# Nanobody variants against a bacterial peroxiredoxin

The target was a thioredoxin-dependent peroxiredoxin, a peroxide-reducing enzyme, from the Bacteroidota/Chlorobiota group. Its binding site combined a largely hydrophobic loop with a nearby strand and the N-terminus. All structures and effects on binding were computed, not measured.

Target sequence: MKISIGMTIPEFSLQNQTGECVYSSSFYGKKTVLFFYPKDDTFLCTKEACSFRDHYQEFIKHNIQVIGISSDSMDSHQSFIKKNSLPYPLLSDESSKVREIMGIPNGLFGLLPGRVTFCIDEHGIIKYIFNSSFSADNHVNEALRVFDII

Starting nanobody: EVQLLESGGGLVQPGGSLRLSCAASGRTSNIYAMGWFRQAPGKGREFVATIVWSTGITYYGDSVKGRFTISRDNSKNTAYLQMNSLRAEDTAVYYCAAEVRVYRGPGDFDYEHYWGQGTQVTVSS

This is the structural model for those sequences.
Amino acid sequence: MKISIGMTIPEFSLQNQTGECVYSSSFYGKKTVLFFYPKDDTFLCTKEACSFRDHYQEFIKHNIQVIGISSDSMDSHQSFIKKNSLPYPLLSDESSKVREIMGIPNGLFGLLPGRVTFCIDEHGIIKYIFNSSFSADNHVNEALRVFDII
Amino acid sequence: EVQLLESGGGLVQPGGSLRLSCAASGRTSNIYAMGWFRQAPGKGREFVATIVWSTGITYYGDSVKGRFTISRDNSKNTAYLQMNSLRAEDTAVYYCAAEVRVYRGPGDFDYEHYWGQGTQVTVSS
């Protein structure tokens, strides 16, 4: 089933950078920016993660959690978080099953994992989907806009 | 809808060169990438090369890196594959492919793929 605006977030669980399980059911009652990025320590992914970091206080001020997901390991995520001082969790989707459940298209005939941000309301409803492989800052700006911060 | 017309295949000796062309026509404004795939007898379709249409960034399959070069001419809606240092194992039908972004609503799109009919490349002494 294709994921679209107005649908409820699918059920999934993934481990964060310290091995704790994070369930999508825990998103209910909170607004969530859930961003999928291709890979730790690449230039655009670092810029995107740092852009979310630089605007983190605006999200927290409005009771919005920020969660990143990639197929990198927990150890890679711990290093990426430490190196860039990221104040939000990164979840490990090593099998890419959650990326598949969320219907994220891969570009370049499957070679480029999609870069997609979901904005999810406190009822678990997907309010916005932003898919752009080459525009790291626009993912943050679209999330801020959807939640009426800017 | 995008239509793709390949040309440039043929018979060539090992170590030789060929240049394939793929002209795109129809609704080409949404082409995101062009690429080449190949299929040898009894094998599955193998990725050869792709080029991002707007930026010119290229990617290659491991078996062809350093020997093949993909390029494009946006004004002619044409992708090219320069194949150098050809080997017997490069023998295959080569298919041009176009990847098109299809907008499906606010914040939502998918990829559709269009394929040429293929051109035979045979590397034999």
């Amino acid at each position: 089933m294709k994921i679209s605006i107005g649908m409820t977030i699918p059920e999934f669980s993934l481990q964060n950078q310290t091995g704790e399980c994070v369930y999508s059911s825990s998103f209910y009652g909170k607004k969530t920016v859930l961003f999928f990025y291709p890979k730790d320590d690449t230039f655009l992914c670092t810029k995107e993660a740092c852009s979310f970091r630089d605007h983190y206080q605006e999200f927290i001020k409005h009771n919005i959690q920020v969660i990143g997901i990639s197929s990198d390991s927990m150890d890679s995520h711990q290093s990426f978080i430490k190196k860039n001082s990221l104040p939000y969790p990164l979840l490990s989707d090593e099998s890419s099953k959650v990326r598949e459940i969320m219907g994220i298209p891969n570009g370049l005939f499957g070679l480029l994992p999609g870069r997609v941000t979901f904005c999810i309301d406190e009822h678990g409803i997907i309010k916005y989907i932003f898919n752009s492989s080459f525009s790291a800052d626009n993912h943050v700006n679209e999330a801020l806009r959807v939640f009426d911060i800017i | 809808e995008v239509q793709l017309l390949e040309s440039g295949g043929g018979l060539v000796q090992p170590g030789g060169s060929l240049r394939l062309s793929c002209a795109a026509s129809g609704r080409t404004s949404n082409i995101y990438a062009m690429g080449w795939f190949r299929q040898a007898p009894g094998k599955g379709r193998e990725f050869v090369a792709t080029i991002v249409w707007s930026t010119g960034i290229t990617y290659y399959g491991d078996s062809v890196k350093g020997r093949f070069t993909i390029s494009r001419d946006n004004s002619k809606n044409t992708a090219y594959l320069q194949m150098n240092s050809l080997r017997a194992e490069d023998t295959a039908v080569y298919y041009c492919a176009a990847e098109v972004r299809v907008y499906r609503g606010p914040g939502d799109f998918d990829y559709e793929h269009y394929w040429g009919q293929g051109t035979q490349v045979t590397v034999s002494s």

Residues were numbered sequentially along each chain, without an antibody scheme. Both chains began with a Phe109, so chain identity mattered. Each variant was compared with the parent sequence, the best design up to that point.

## 1. E99Y

Binder Glu99, in CDR3, lay against target Gly107, Leu108 and Phe109 and hydrogen-bonded to the backbone of the latter two. The variant underperformed in silico. It could not be placed reliably, perhaps because a bulky phenol cannot reproduce a carboxylate's grip on the loop backbone.

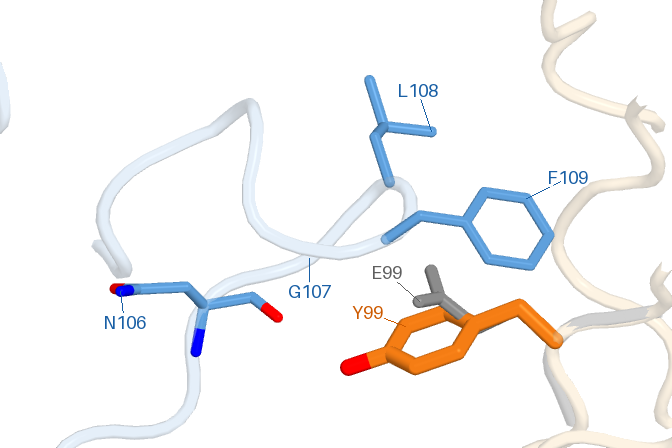
E99Y overlaid on the parent pose near target Asn106, Gly107, Leu108 and Phe109, with the old side chain gray, the new one orange and target residues blue. Here and below, any dashes link polar atoms that lie close in one sampled model; only those that persist from model to model count as bonds in the text.

## 2. F109V and Y111V

In CDR3, Phe109 touched target Asn131, while Tyr111 covered target Pro105, Asn106 and Gly107. Together, these swaps were expected to reduce affinity. The binding mode became uncertain. Valine probably offered too little surface, although neither swap could be blamed alone.

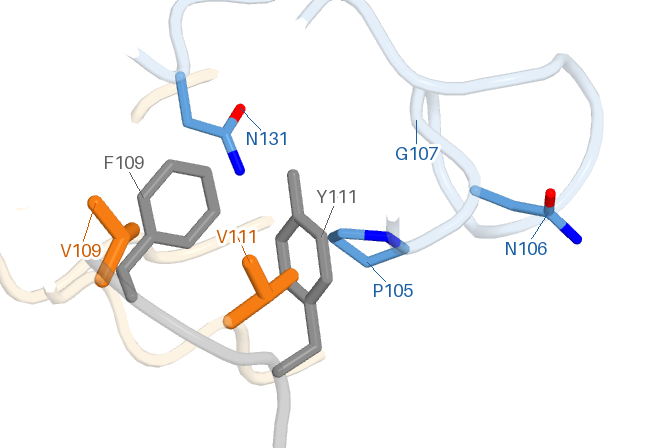
Y111V and F109V beside target Pro105, Asn106, Gly107 and Asn131.

## 3. Y32F, D110K and Y111S

CDR1 Tyr32 contacted target Leu108 and Phe134, binder Asp110 formed a salt bridge with target Lys2, and binder Tyr111 rested on target Pro105 through Gly107. In silico, the combination underperformed the parent sequence. No dependable placement emerged. Lysine may have repelled target Lys2, or serine may have left the loop uncovered.

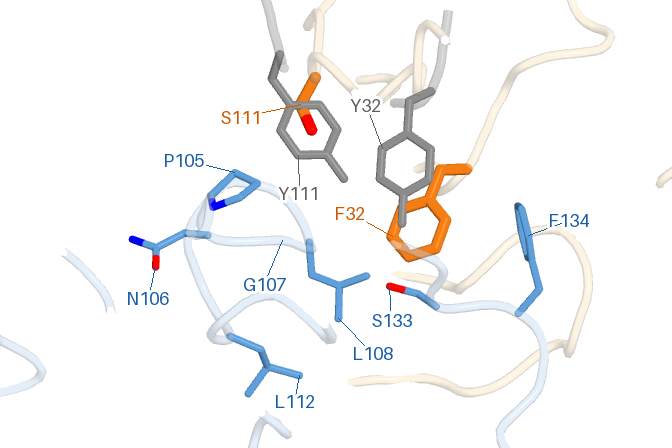
Y32F and Y111S with target Pro105, Asn106, Gly107, Leu108, Leu112, Ser133 and Phe134.

## 4. E99V, D108E and F109E

Binder Glu99 held the target loop's backbone, binder Asp108 paired with target Lys2, and binder Phe109 met target Asn131. The three swaps were expected to reduce affinity, and the complex was left unresolved. Valine's side chain cannot hydrogen-bond, and glutamate at 109 replaced a ring with a charge, so either could have contributed.

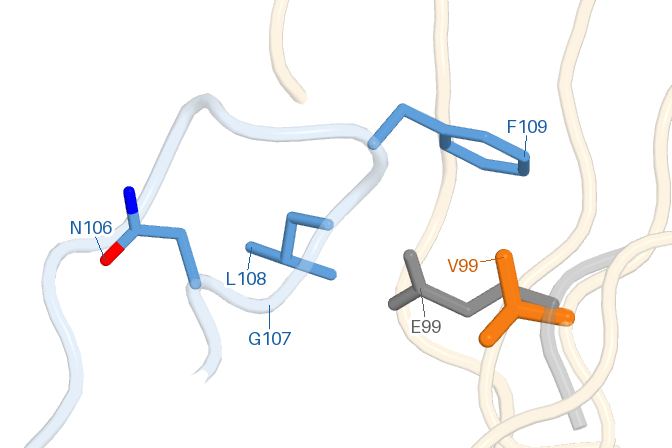
E99V superimposed on the parent pose, with target Asn106, Gly107, Leu108 and Phe109.

## 5. G107A and D110M

Binder Gly107 only grazed target Ile129, Phe130 and Asn131, while binder Asp110 made its salt bridge to target Lys2. This variant outperformed in silico and became the parent sequence.

Binder Ala107 settled against target Phe130 and formed a backbone-to-backbone hydrogen bond with target Asn131. Binder Met110 gave up the salt bridge for contact with target Pro105. Added nonpolar surface and a steadier CDR3 backbone plausibly helped, but the swaps were not separated.

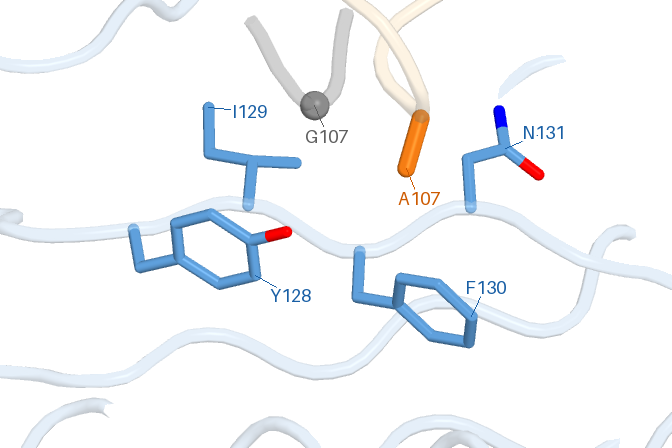
G107A alongside target Tyr128, Ile129, Phe130 and Asn131.

## 6. F109H

Binder Phe109 now both touched target Asn131 and made a backbone hydrogen bond with it. This single swap was expected to reduce affinity sharply. With histidine, no trustworthy pose was found, suggesting that a smaller, more polar ring was a poor substitute.

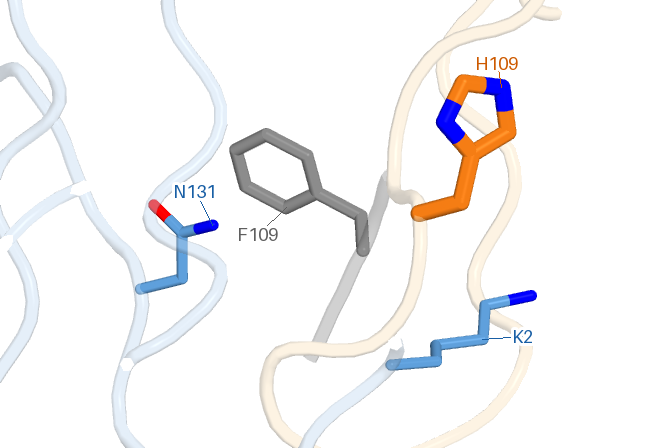
F109H laid over the parent pose near target Lys2 and Asn131.

## 7. D108F

In the current parent sequence, binder Asp108 had only marginal contact with target Ile129. Phenylalanine here was expected to enhance affinity, and the swap was kept.

The ring lay against target Pro105, Ile129 and Asn131, probably covering a partly nonpolar patch that aspartate had left open. Elsewhere, binder Tyr59 reached target Leu111, and binder Ala107 gained a backbone hydrogen bond with target Ser132.

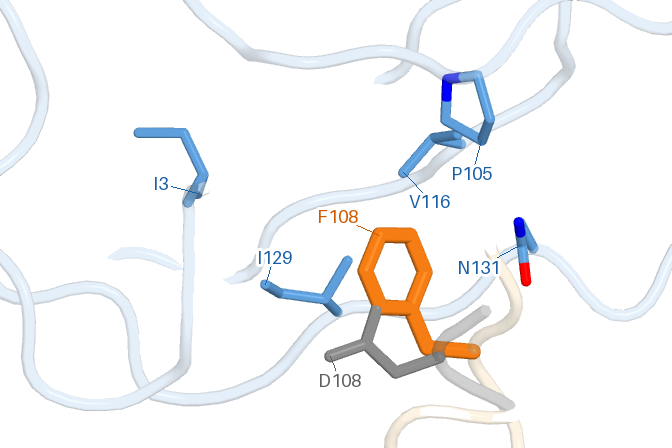
D108F among target Ile3, Pro105, Val116, Ile129 and Asn131.

## 8. F109H

Binder Phe109, still touching and backbone-bonded to target Asn131, was again swapped for histidine, now beside binder Phe108. The variant underperformed in silico by a wide margin.

Histidine still contacted and hydrogen-bonded to target Asn131. Binder Tyr32 gained contact with target Phe134, while binder Ala107 lost its bond to target Ser132. These modest shifts did not explain so large a penalty. Phenylalanine may also have supported the shape of CDR3.

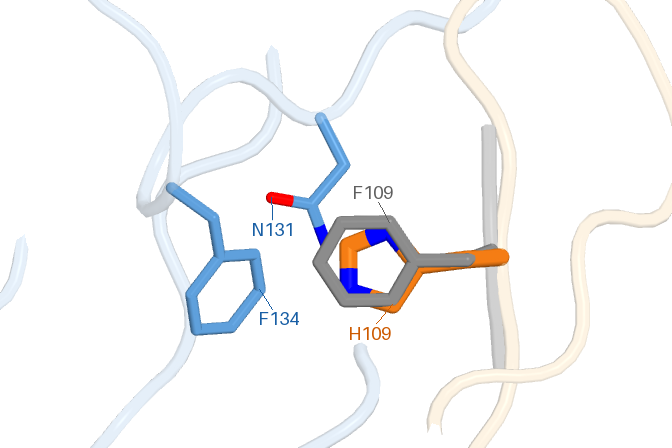
F109H with target Asn131 and Phe134.

## 9. Y32H, V52G and F109A

CDR1 Tyr32 and CDR2 Val52 both leaned on target Leu108, and binder Phe109 engaged target Asn131. A large reduction in affinity was expected from this set. Its placement was unreliable. Every swap removed nonpolar surface, a likely liability at this site, though their shares were unknown.

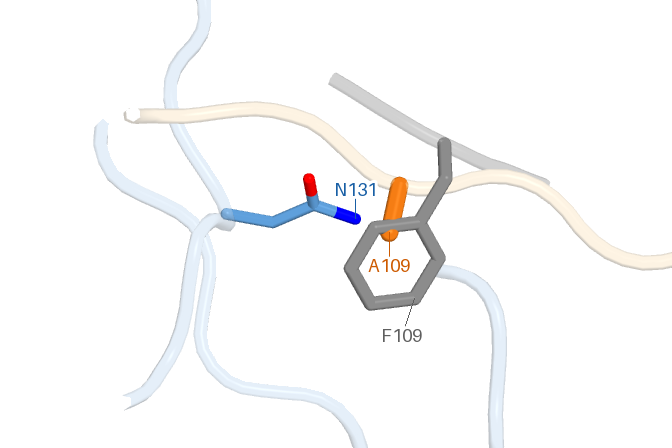
F109A mapped onto the parent pose beside target Asn131.

## 10. A98I

Binder Ala98, in CDR3, just brushed target Phe109. The swap left predicted affinity essentially unchanged and was not retained. Isoleucine made equally faint contact, suggesting that the extra bulk did not reach the target.

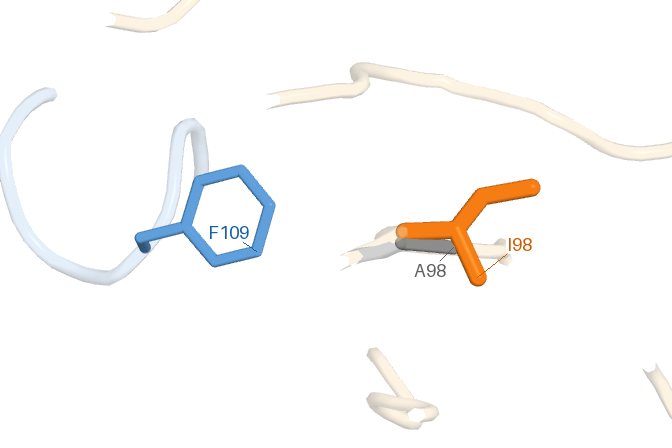
A98I near target Phe109.

## 11. Y32F, P106A and F108W

Binder Tyr32 touched target Leu108, binder Pro106 skimmed target Ser132, and binder Phe108 covered target Pro105, Ile129 and Asn131. The resulting variant underperformed in silico.

On the binder, Phe32 added target Leu112 and Phe134 to its contacts, Trp108 added target Val116, and Ala106 had no lasting partner. Binder Ala107 reached target Tyr128 but lost its bond to target Ser132. Broader contact was not enough, possibly because losing proline loosened CDR3 or tryptophan crowded it.

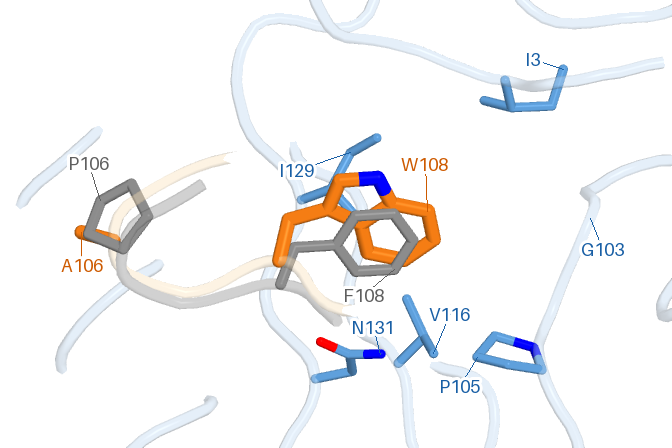
F108W and P106A with target Ile3, Gly103, Pro105, Val116, Ile129 and Asn131.

## 12. Y32F, R104V and E112D

Binder Tyr32 rested on target Leu108, binder Arg104 sat near the like-charged target Lys2, and binder Glu112 had no persistent target contact. These swaps were expected to enhance affinity, and all were carried forward.

Binder Phe32 kept target Leu108, while binder Val104 and Asp112 made no stable contacts. Binder Pro106, Ala107 and Phe108 reached target Ile5, Tyr128 and Val116, respectively, although the bond to target Ser132 disappeared. Relief of charge repulsion was a plausible cause, but R104V was not tested alone.

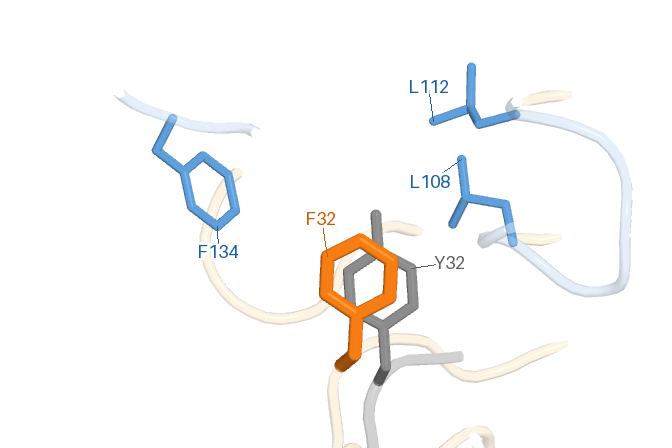
Y32F beside target Leu108, Leu112 and Phe134.

## 13. A98I, F108D and F109H

Binder Ala98 was barely in reach of target Phe109, binder Phe108 spanned target Pro105, Val116, Ile129 and Asn131, and binder Phe109 held target Asn131. In silico, this variant heavily underperformed the parent sequence. No convincing pose remained. F109H was the likeliest cause, given its earlier effects alone.

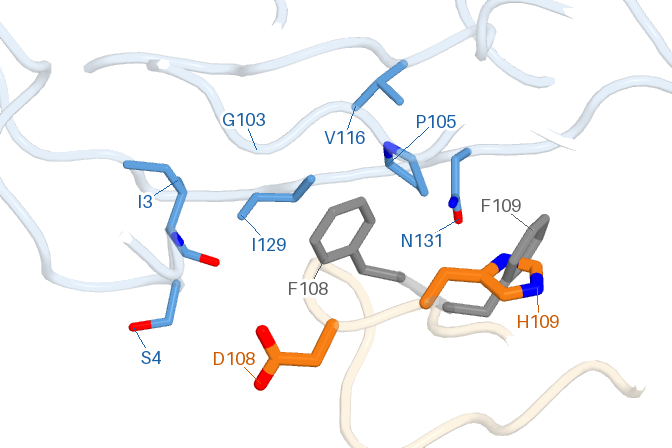
F108D and F109H overlaid on the parent pose, with target Ile3, Ser4, Gly103, Pro105, Val116, Ile129 and Asn131.

## 14. A98I, R101K and F108D

Binder Ala98 and Arg101 lightly touched target Phe109 and Ser133, respectively, while binder Phe108 occupied the patch around target Pro105 and Ile129. The variant outperformed in silico, replacing the parent sequence.

Binder Asp108 formed a salt bridge with target Lys2 and contacted target Ile129. Binder Ile98 stayed peripheral, and binder Lys101 had no consistent partner. Binder Val52 gained target Phe134 and binder Met110 gained target Lys2, while contacts from binder Tyr59 to target Leu111 and binder Ala107 to target Tyr128 lapsed.

With binder Arg104 gone, aspartate may have paired more readily with target Lys2, although no swap could be credited individually. Because A98I and F108D were shared with variant 13, the result further implicated F109H there.

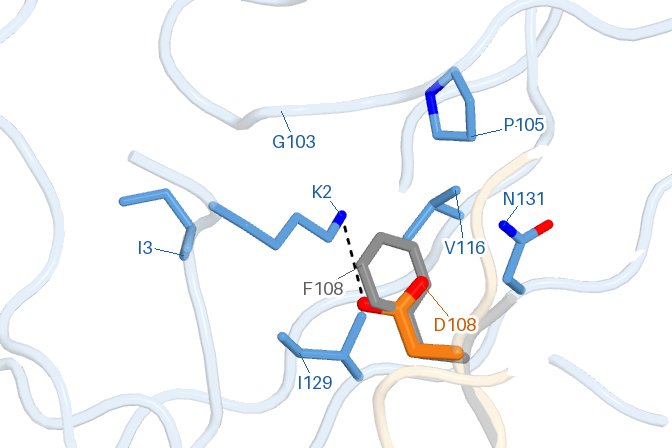
F108D with target Lys2, Ile3, Gly103, Pro105, Val116, Ile129 and Asn131.

## 15. Y59V, F109Q and M110V

CDR2 Tyr59 contacted target Leu108, binder Phe109 engaged target Asn131, and binder Met110 lay along target Lys2 and Pro105. This combination was expected to reduce affinity substantially and was dropped.

Binder Val59 only grazed target Leu108 and Leu111, binder Gln109 touched target Asn131 without the backbone bond, and binder Val110 lost steady contact. Binder Ala107 shifted from target Phe130 to Ile129, which binder Asp108 no longer touched. The smaller side chains probably could not span the interface.

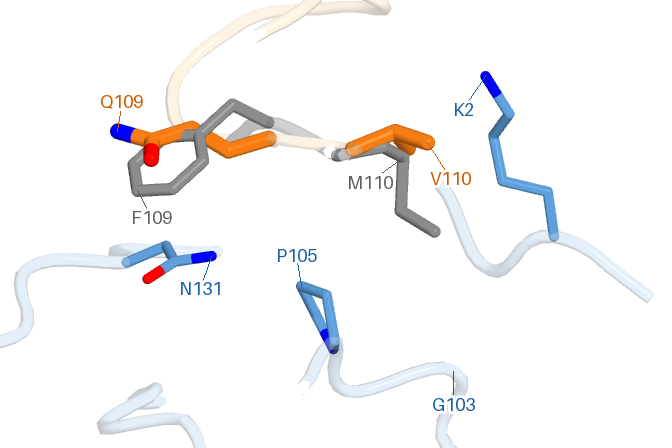
F109Q and M110V near target Lys2, Gly103, Pro105 and Asn131.

## What the predictions favored

Variant 14 was the best overall. It far outperformed the starting nanobody in silico, with a confidently modelled interface, and carried Y32F, A98I, R101K, R104V, G107A, D110M and E112D.

Final nanobody: EVQLLESGGGLVQPGGSLRLSCAASGRTSNIFAMGWFRQAPGKGREFVATIVWSTGITYYGDSVKGRFTISRDNSKNTAYLQMNSLRAEDTAVYYCAIEVKVYVGPADFMYDHYWGQGTQVTVSS

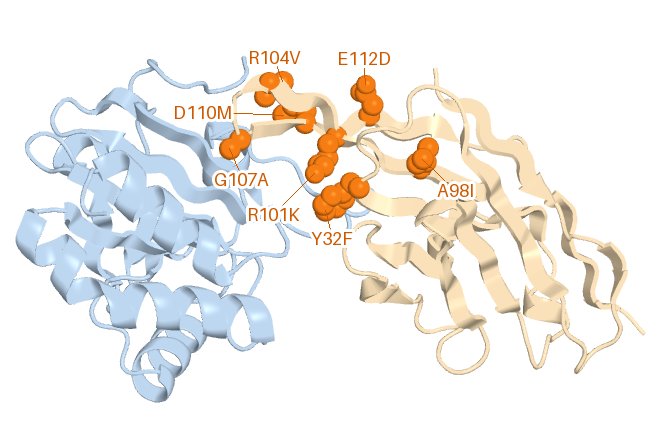
The final complex, with the target pale blue, the binder pale orange and side chains differing from the start shown as orange spheres.

The predictions favored a hydrophobic cradle for target Leu108, Phe109, Leu111 and Phe134, supplied largely by binder Phe32, Phe37, Phe47, Thr50, Val52, Ile57 and Tyr59. Binder Glu99 anchored the loop's backbone with its carboxylate, and binder Tyr111 laid a ring over target Pro105 through Gly107.

Along the target strand, the favored binder residues were a small Ala107 against target Phe130 and, most clearly, Phe109 at target Asn131. A long nonpolar Met110 reached target Pro105 and Lys2. Binder position 108 depended on context, accepting either phenylalanine for nonpolar contact or aspartate for a salt bridge.

The predictions argued against replacing binder Phe109 or Glu99 and, less directly, against shrinking binder Tyr111 or the side chains around target Leu108, or placing positive charge near target Lys2.